The starting design was a 125-residue nanobody against the lipoyl-binding domain of putative glycine cleavage system H protein 3 from Dictyostelium discoideum. All structures and binding outcomes described here were computed, not measured.

Target sequence: TCTLGITKYASDQLKSIVNINLPDLNSTITRKQPFGNIESTKTVADLFSDVDGKAVLLNSDVIVDPTIVSHSPEDKGWLIKME

Starting nanobody: QVQLVETGGGLVQTGGSLRLSCKASGRDYEIGNTGWFRQAPGKERDFVAKIQWEFGTTTYADSVKGRFTISRDNASNMVYLLMNNLKPEDTAVYYCAAGMKPEGDEDPDSKKIYWGQGTQVTVSS

Residues are numbered sequentially along each chain, not by an antibody scheme.

The nanobody sat against the target's helical stretch from Ser60 to Val64. Framework residues Phe37, Phe47 and Trp115 packed there, as did Asn33 of CDR1, which also hydrogen-bonded to the backbone of target Val64. In CDR3, Ile113 lay against target Asp61, Val64 and Asp65, and Lys111 formed a salt bridge with that last aspartate. In CDR2, Lys50 and Gln52 hydrogen-bonded to Asn19 on a target strand, while framework Glu44 and Asp46 met Leu25 in a target loop.

## Mutant 1: N33R/A97V

The predicted affinity of N33R/A97V was far lower than that of the starting design. Binder Asn33 had hydrogen-bonded to the backbone of target Val64, a side chain that Ala97 in CDR3 only grazed. The mutant could not be placed on the target with confidence. Both new residues were larger, so crowding around Val64 was one possible cause.

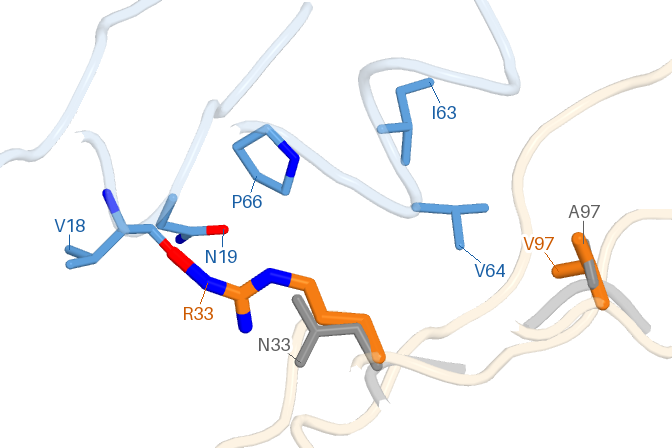
N33R/A97V near target Ile63, Val64 and Pro66, with old side chains gray, new ones orange and target residues blue. Dashes in these pictures mark polar contacts in a single prediction; the text follows the consensus of the predictions, so the two can differ.

## Mutant 2: Q52N/I113T

Q52N/I113T was predicted to bind more loosely than the working design, still the starting sequence. Asparagine, one methylene shorter than glutamine, lost the hydrogen bond and packing with target Asn19. The smaller, more polar Thr113 touched target Val64 but no longer Asp61 or Asp65. Binder Asn33 and Trp115 also lost contacts, and new hydrogen bonds from framework Asp62 and Ser63 to target Asp24 apparently did not compensate.

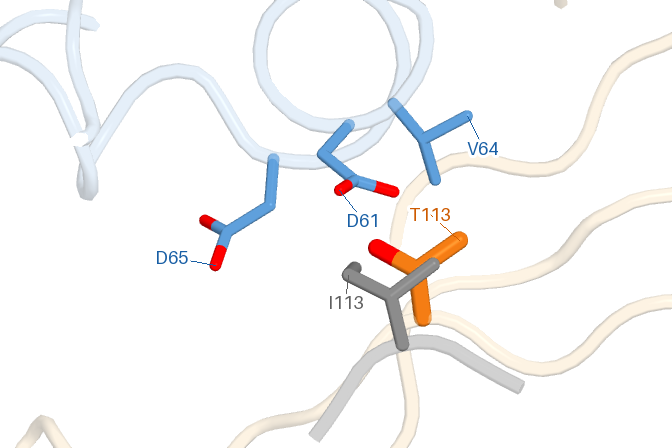
I113T beside target Asp61, Val64 and Asp65.

## Mutant 3: T59V/I113T

For T59V/I113T, the computed verdict was a severe impairment of binding. Thr59 in CDR2 had only brushed target Asn19 and Asn21, and valine kept its shape while removing the hydroxyl near these polar residues. Threonine again replaced the isoleucine that lay on the target helix. No reliable pose emerged, so the loss could not be traced to particular contacts.

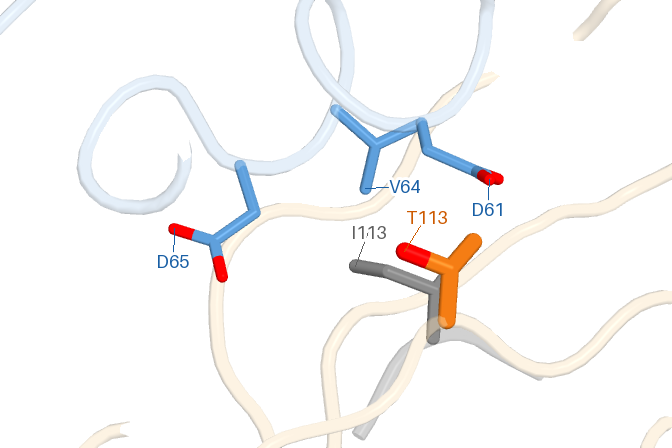
I113T with target Asp61, Val64 and Asp65.

## Mutant 4: A97I/D109T

Predicted affinity decreased with A97I/D109T. The longer Ile97 packed against target Val64, but binder Ile113 lost its own contact with that residue, suggesting that one side chain had displaced the other. Farther along CDR3, Thr109 gave up the marginal contact that aspartate had made with target His71.

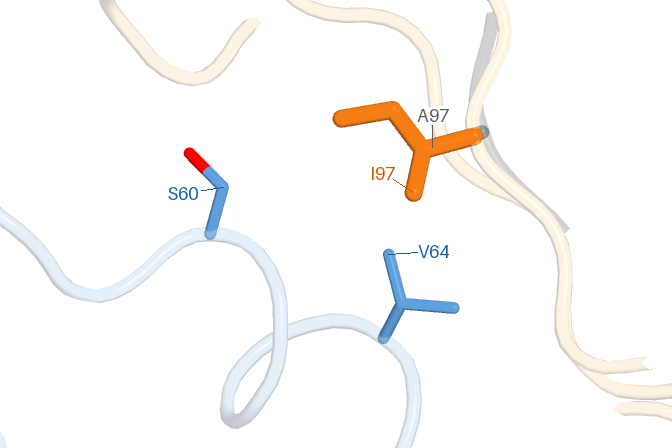
A97I near target Ser60 and Val64.

## Mutant 5: E30R/I113T

With E30R/I113T applied, modelled binding went down sharply. Position 30 in CDR1 made no lasting contact with either charge. Thr113 again touched only target Val64, and binder Asn33 stopped packing on that valine. Arg30 may have acted indirectly, but the contacts did not explain why the drop exceeded that of Q52N/I113T.

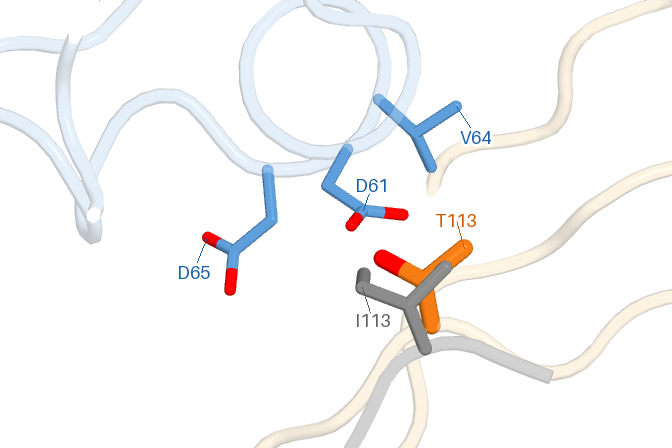
I113T and target residues Asp61, Val64 and Asp65.

## Mutant 6: G99V/P102Y

What G99V/P102Y did was boost predicted binding. Gly99 in CDR3, lacking a side chain, had scarcely reached target Val64. Valine packed against both Val64 and the adjacent loop residue Asp65, although binder Ile113 lost its Val64 contact. Position 102 had no persistent contact as proline or tyrosine.

A compact nonpolar group filling space beside the helix was a plausible explanation, but replacing the proline could also have reshaped CDR3. Both substitutions were carried forward as the new working design.

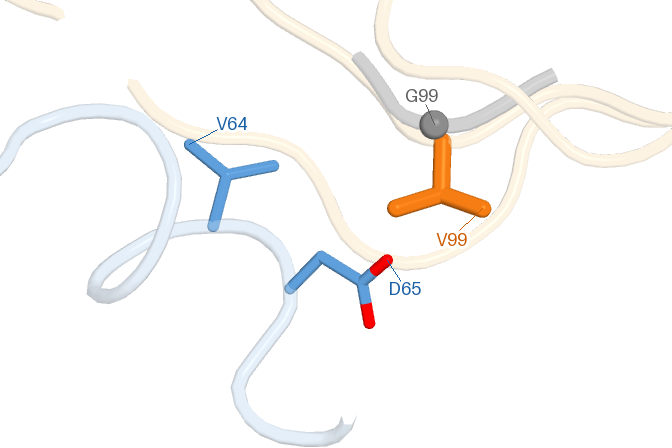
G99V beside target Val64 and Asp65.

## Mutant 7: K50R/T59V

Compared with the new working design, K50R/T59V appeared in the predictions to have much lower affinity. Arg50 reproduced the lysine's contacts, hydrogen-bonding to target Asn19 and the backbones of Ile20 and Ile63 while packing on Ile63. Val59 only grazed target Asn21.

Nearby, however, binder Gln52 lost its hold on target Asn19 and on the backbone of Val18. The bulkier guanidinium group or the missing hydroxyl may have disturbed this polar patch.

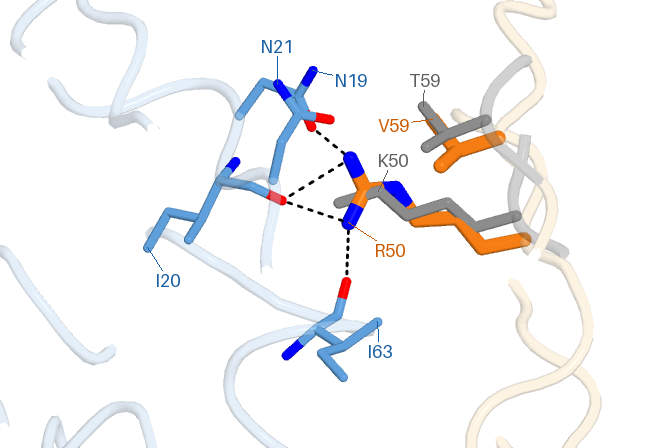
K50R/T59V near target Asn19, Ile20, Asn21 and Ile63.

## Mutant 8: V99F/I113V

V99F/I113V was computed to be a looser binder than the working design. Phe99 still packed on target Asp65 but lost Val64, whereas Val113 added Val64 to its contacts with Asp61 and Asp65. The same target residues were thus covered, perhaps less snugly by a large flat ring and a shortened aliphatic chain.

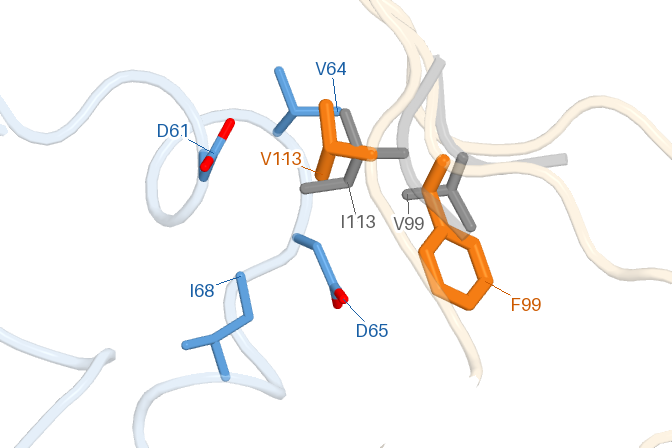
V99F/I113V with target Asp61, Val64, Asp65 and Ile68.

## Mutant 9: G35H/A97I

The prediction for G35H/A97I was a major impairment. Gly35 in CDR1 and Ala97 had both lain just within reach of target Val64, and enlarging them together left no credible bound pose. Their light contacts probably reflected room left for the target's valine, not empty space to be filled.

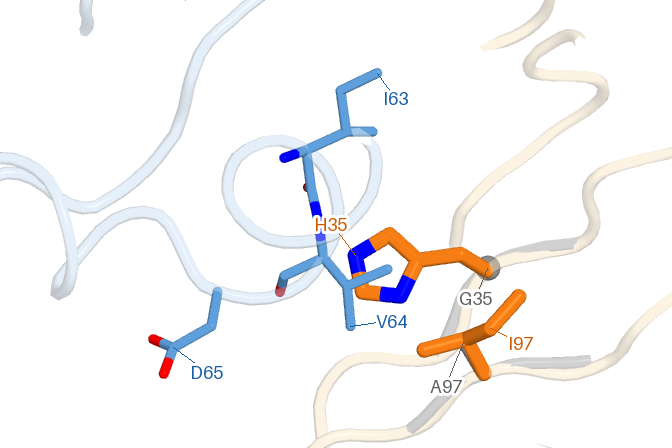
G35H/A97I laid onto the working design's pose, near target Ile63, Val64 and Asp65.

## Mutant 10: V99E/I113A

Modelled affinity decreased steeply with V99E/I113A. Val99 and Ile113 had together covered target Asp61, Val64 and Asp65, and the mutant had no dependable pose. Glutamate presumably brought a negative charge close to an acidic surface, while alanine removed most of the nonpolar side chain beside it.

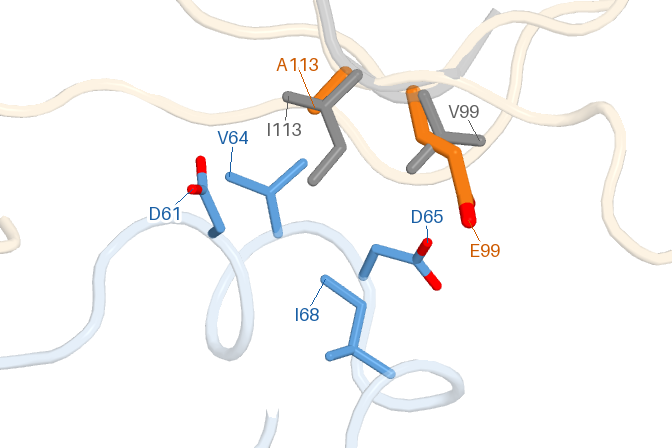
V99E/I113A with target Asp61, Val64, Asp65 and Ile68.

## Mutant 11: T59Q/V99H

When T59Q/V99H was introduced, predicted binding fell a long way. Yet Gln59 gained a hydrogen bond to target Asn21, and His99 both packed on and hydrogen-bonded to Asp65. His99 lost target Val64, which binder Ile113 regained, and binder Gln52 stopped packing on target Asn19. Hydrogen bonds at a protein surface must compete with water, so the new ones may have been worth less than the valine's fit.

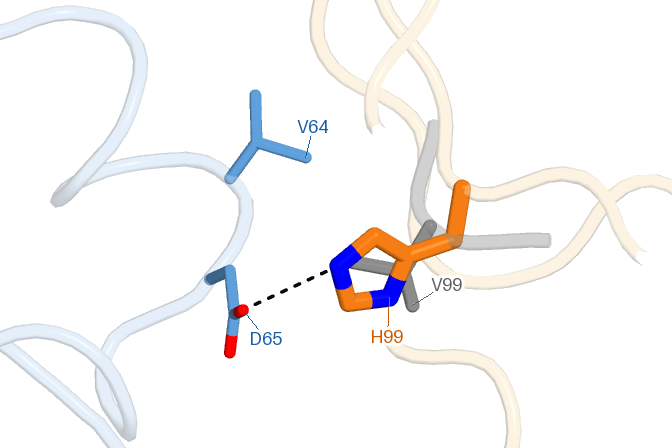
V99H beside target Val64 and Asp65.

## Mutant 12: G32I/K101H

The effect of G32I/K101H was to raise predicted affinity. Neither position 32 in CDR1 nor position 101 in CDR3 made steady target contact before or after. Elsewhere, binder Ser63 gained a hydrogen bond to target Asp24 and binder Ile113 packed on target Val64 again, while binder Gln52 lost its contacts with target Val18 and Asn19.

The benefit was presumably indirect, perhaps through loop shape. It also showed that losing the Gln52 contacts could not by itself explain the earlier declines. Both substitutions joined G99V/P102Y in the working design.

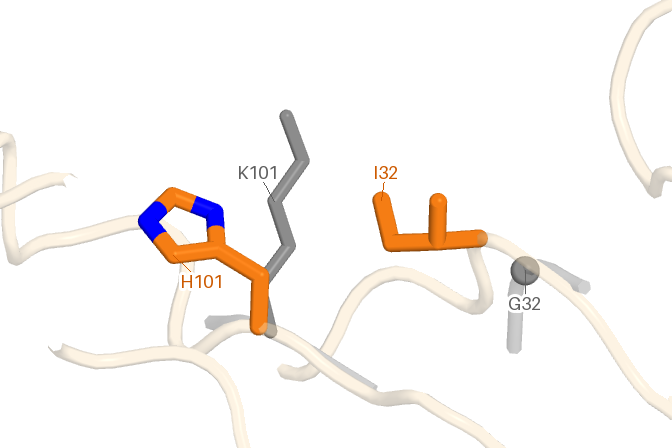
G32I/K101H, with no target residue close enough to be drawn.

## Mutant 13: N33W/T34M

Relative to this updated working design, the computed affinity of N33W/T34M was far lower. Tryptophan replaced the small amide that hydrogen-bonded to the backbone of target Val64, and methionine lengthened a neighbor that had hardly touched that valine. No convincing pose was found. As with arginine earlier, position 33 may have lacked room for a large residue.

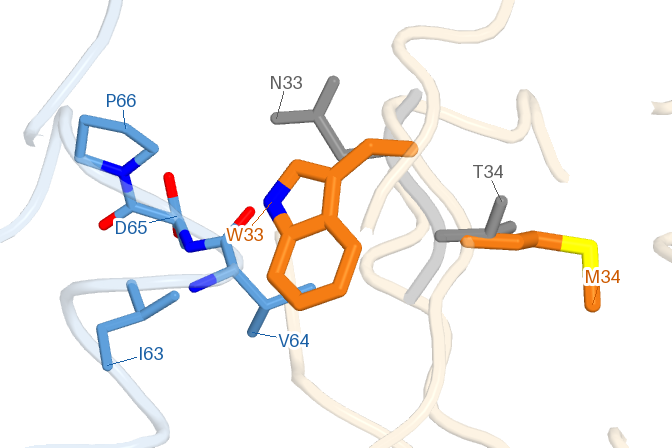
N33W/T34M laid onto the working design's pose, near target Ile63, Val64, Asp65 and Pro66.

## Mutant 14: K50R/I113H

K50R/I113H was predicted to bind much more loosely. Lys50 had linked the target's strand, at Asn19 and Ile20, to its helix at Ile63, while Ile113 had spanned target Asp61, Val64 and Asp65. Arginine had kept the lysine's bonds in K50R/T59V, but here, paired with a polar ring at 113, it gave no trustworthy pose.

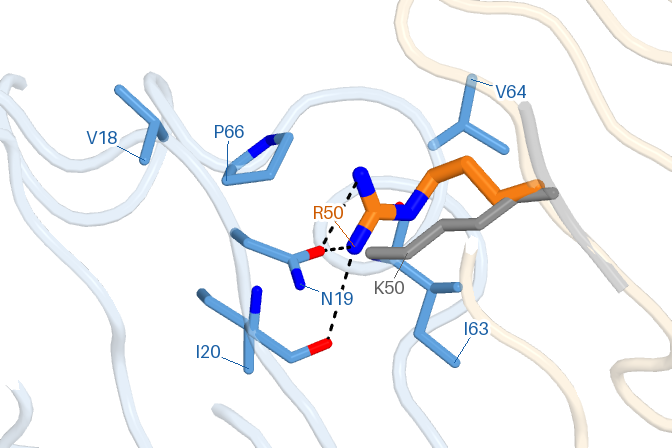
K50R near target Asn19, Ile20 and Ile63.

## Mutant 15: K50Y/I113M

For K50Y/I113M, the modelled verdict was a large impairment. A tyrosine hydroxyl was unlikely to replace an ammonium group that donated hydrogen bonds to target Asn19, Ile20 and Ile63. Methionine kept position 113 nonpolar but lacked the branching of isoleucine. With the bound arrangement uncertain, the two effects could not be separated.

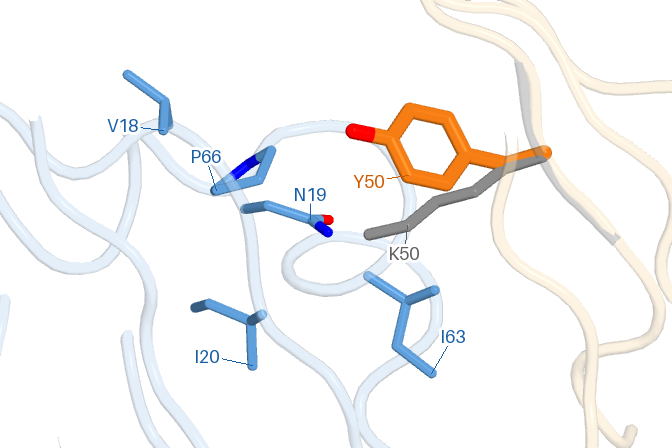
K50Y laid onto the working design's pose, near target Asn19, Ile20 and Ile63.

## Mutant 16: G35R/I113L

Predicted affinity dropped greatly with G35R/I113L, and the mutant could not be positioned reliably. Arginine put a long, charged side chain where glycine had lain close to target Val64. Crowding there seemed likelier to matter than exchanging Ile113 for its isomer, although neither substitution was tested alone.

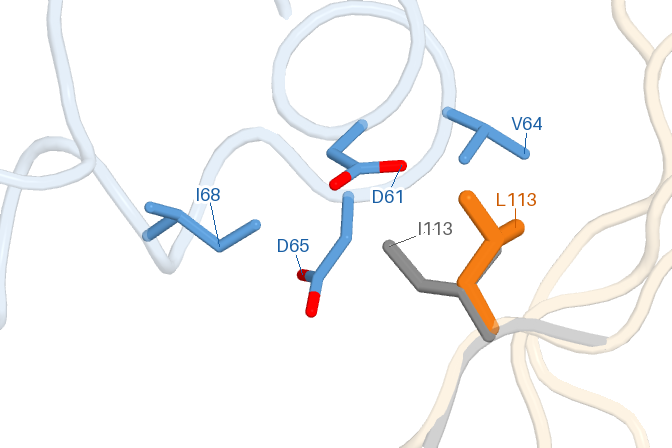
I113L laid onto the working design's pose, beside target Asp61, Val64, Asp65 and Ile68.

## The final design

The best design overall carried G32I/G99V/K101H/P102Y. It was predicted to bind far better than the starting design, and its interface was modelled with confidence.

Final nanobody: QVQLVETGGGLVQTGGSLRLSCKASGRDYEIINTGWFRQAPGKERDFVAKIQWEFGTTTYADSVKGRFTISRDNASNMVYLLMNNLKPEDTAVYYCAAVMHYEGDEDPDSKKIYWGQGTQVTVSS

Of the four new residues, only Val99 made steady contact with the target. Some unchanged residues had new partners: binder Thr59 hydrogen-bonded to target Asn19, and Lys111 met target Thr67 instead of Asp65.

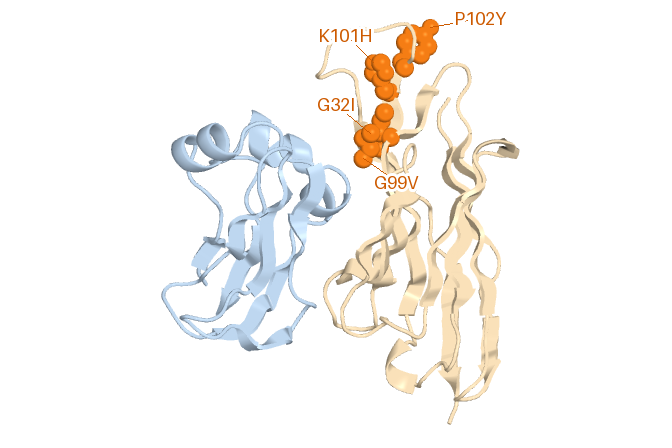
The final complex, with the target pale blue, the binder pale orange and side chains that differ from the start shown as orange spheres.

## What the target wanted

The predictions favored close nonpolar packing around target Ile63 and Val64. The binder's Phe37, Phe47 and Trp115, which were never varied, lay along this helix, and branched aliphatic side chains did best in CDR3, with valine at 99 and isoleucine at 113. Around this core, the favored binder residues were hydrogen-bond donors: Asn33 for the backbone of target Val64, Lys50 for target Asn19, Ile20 and Ile63, and Thr59 for Asn19. Framework Glu44 and Asp46 held target Leu25, and Asp62 and Ser63 hydrogen-bonded to target Asp24.

The predictions argued against added bulk at binder positions 33, 35 and 97, against rings or negative charge at 99, and against replacing Lys50, Thr59 or Ile113, even with similar residues. Because every substitution came paired with another, these preferences remained inferences. The designs they favored kept the existing core, added modest packing beside Val64 and otherwise changed only loop residues that stood clear of the target.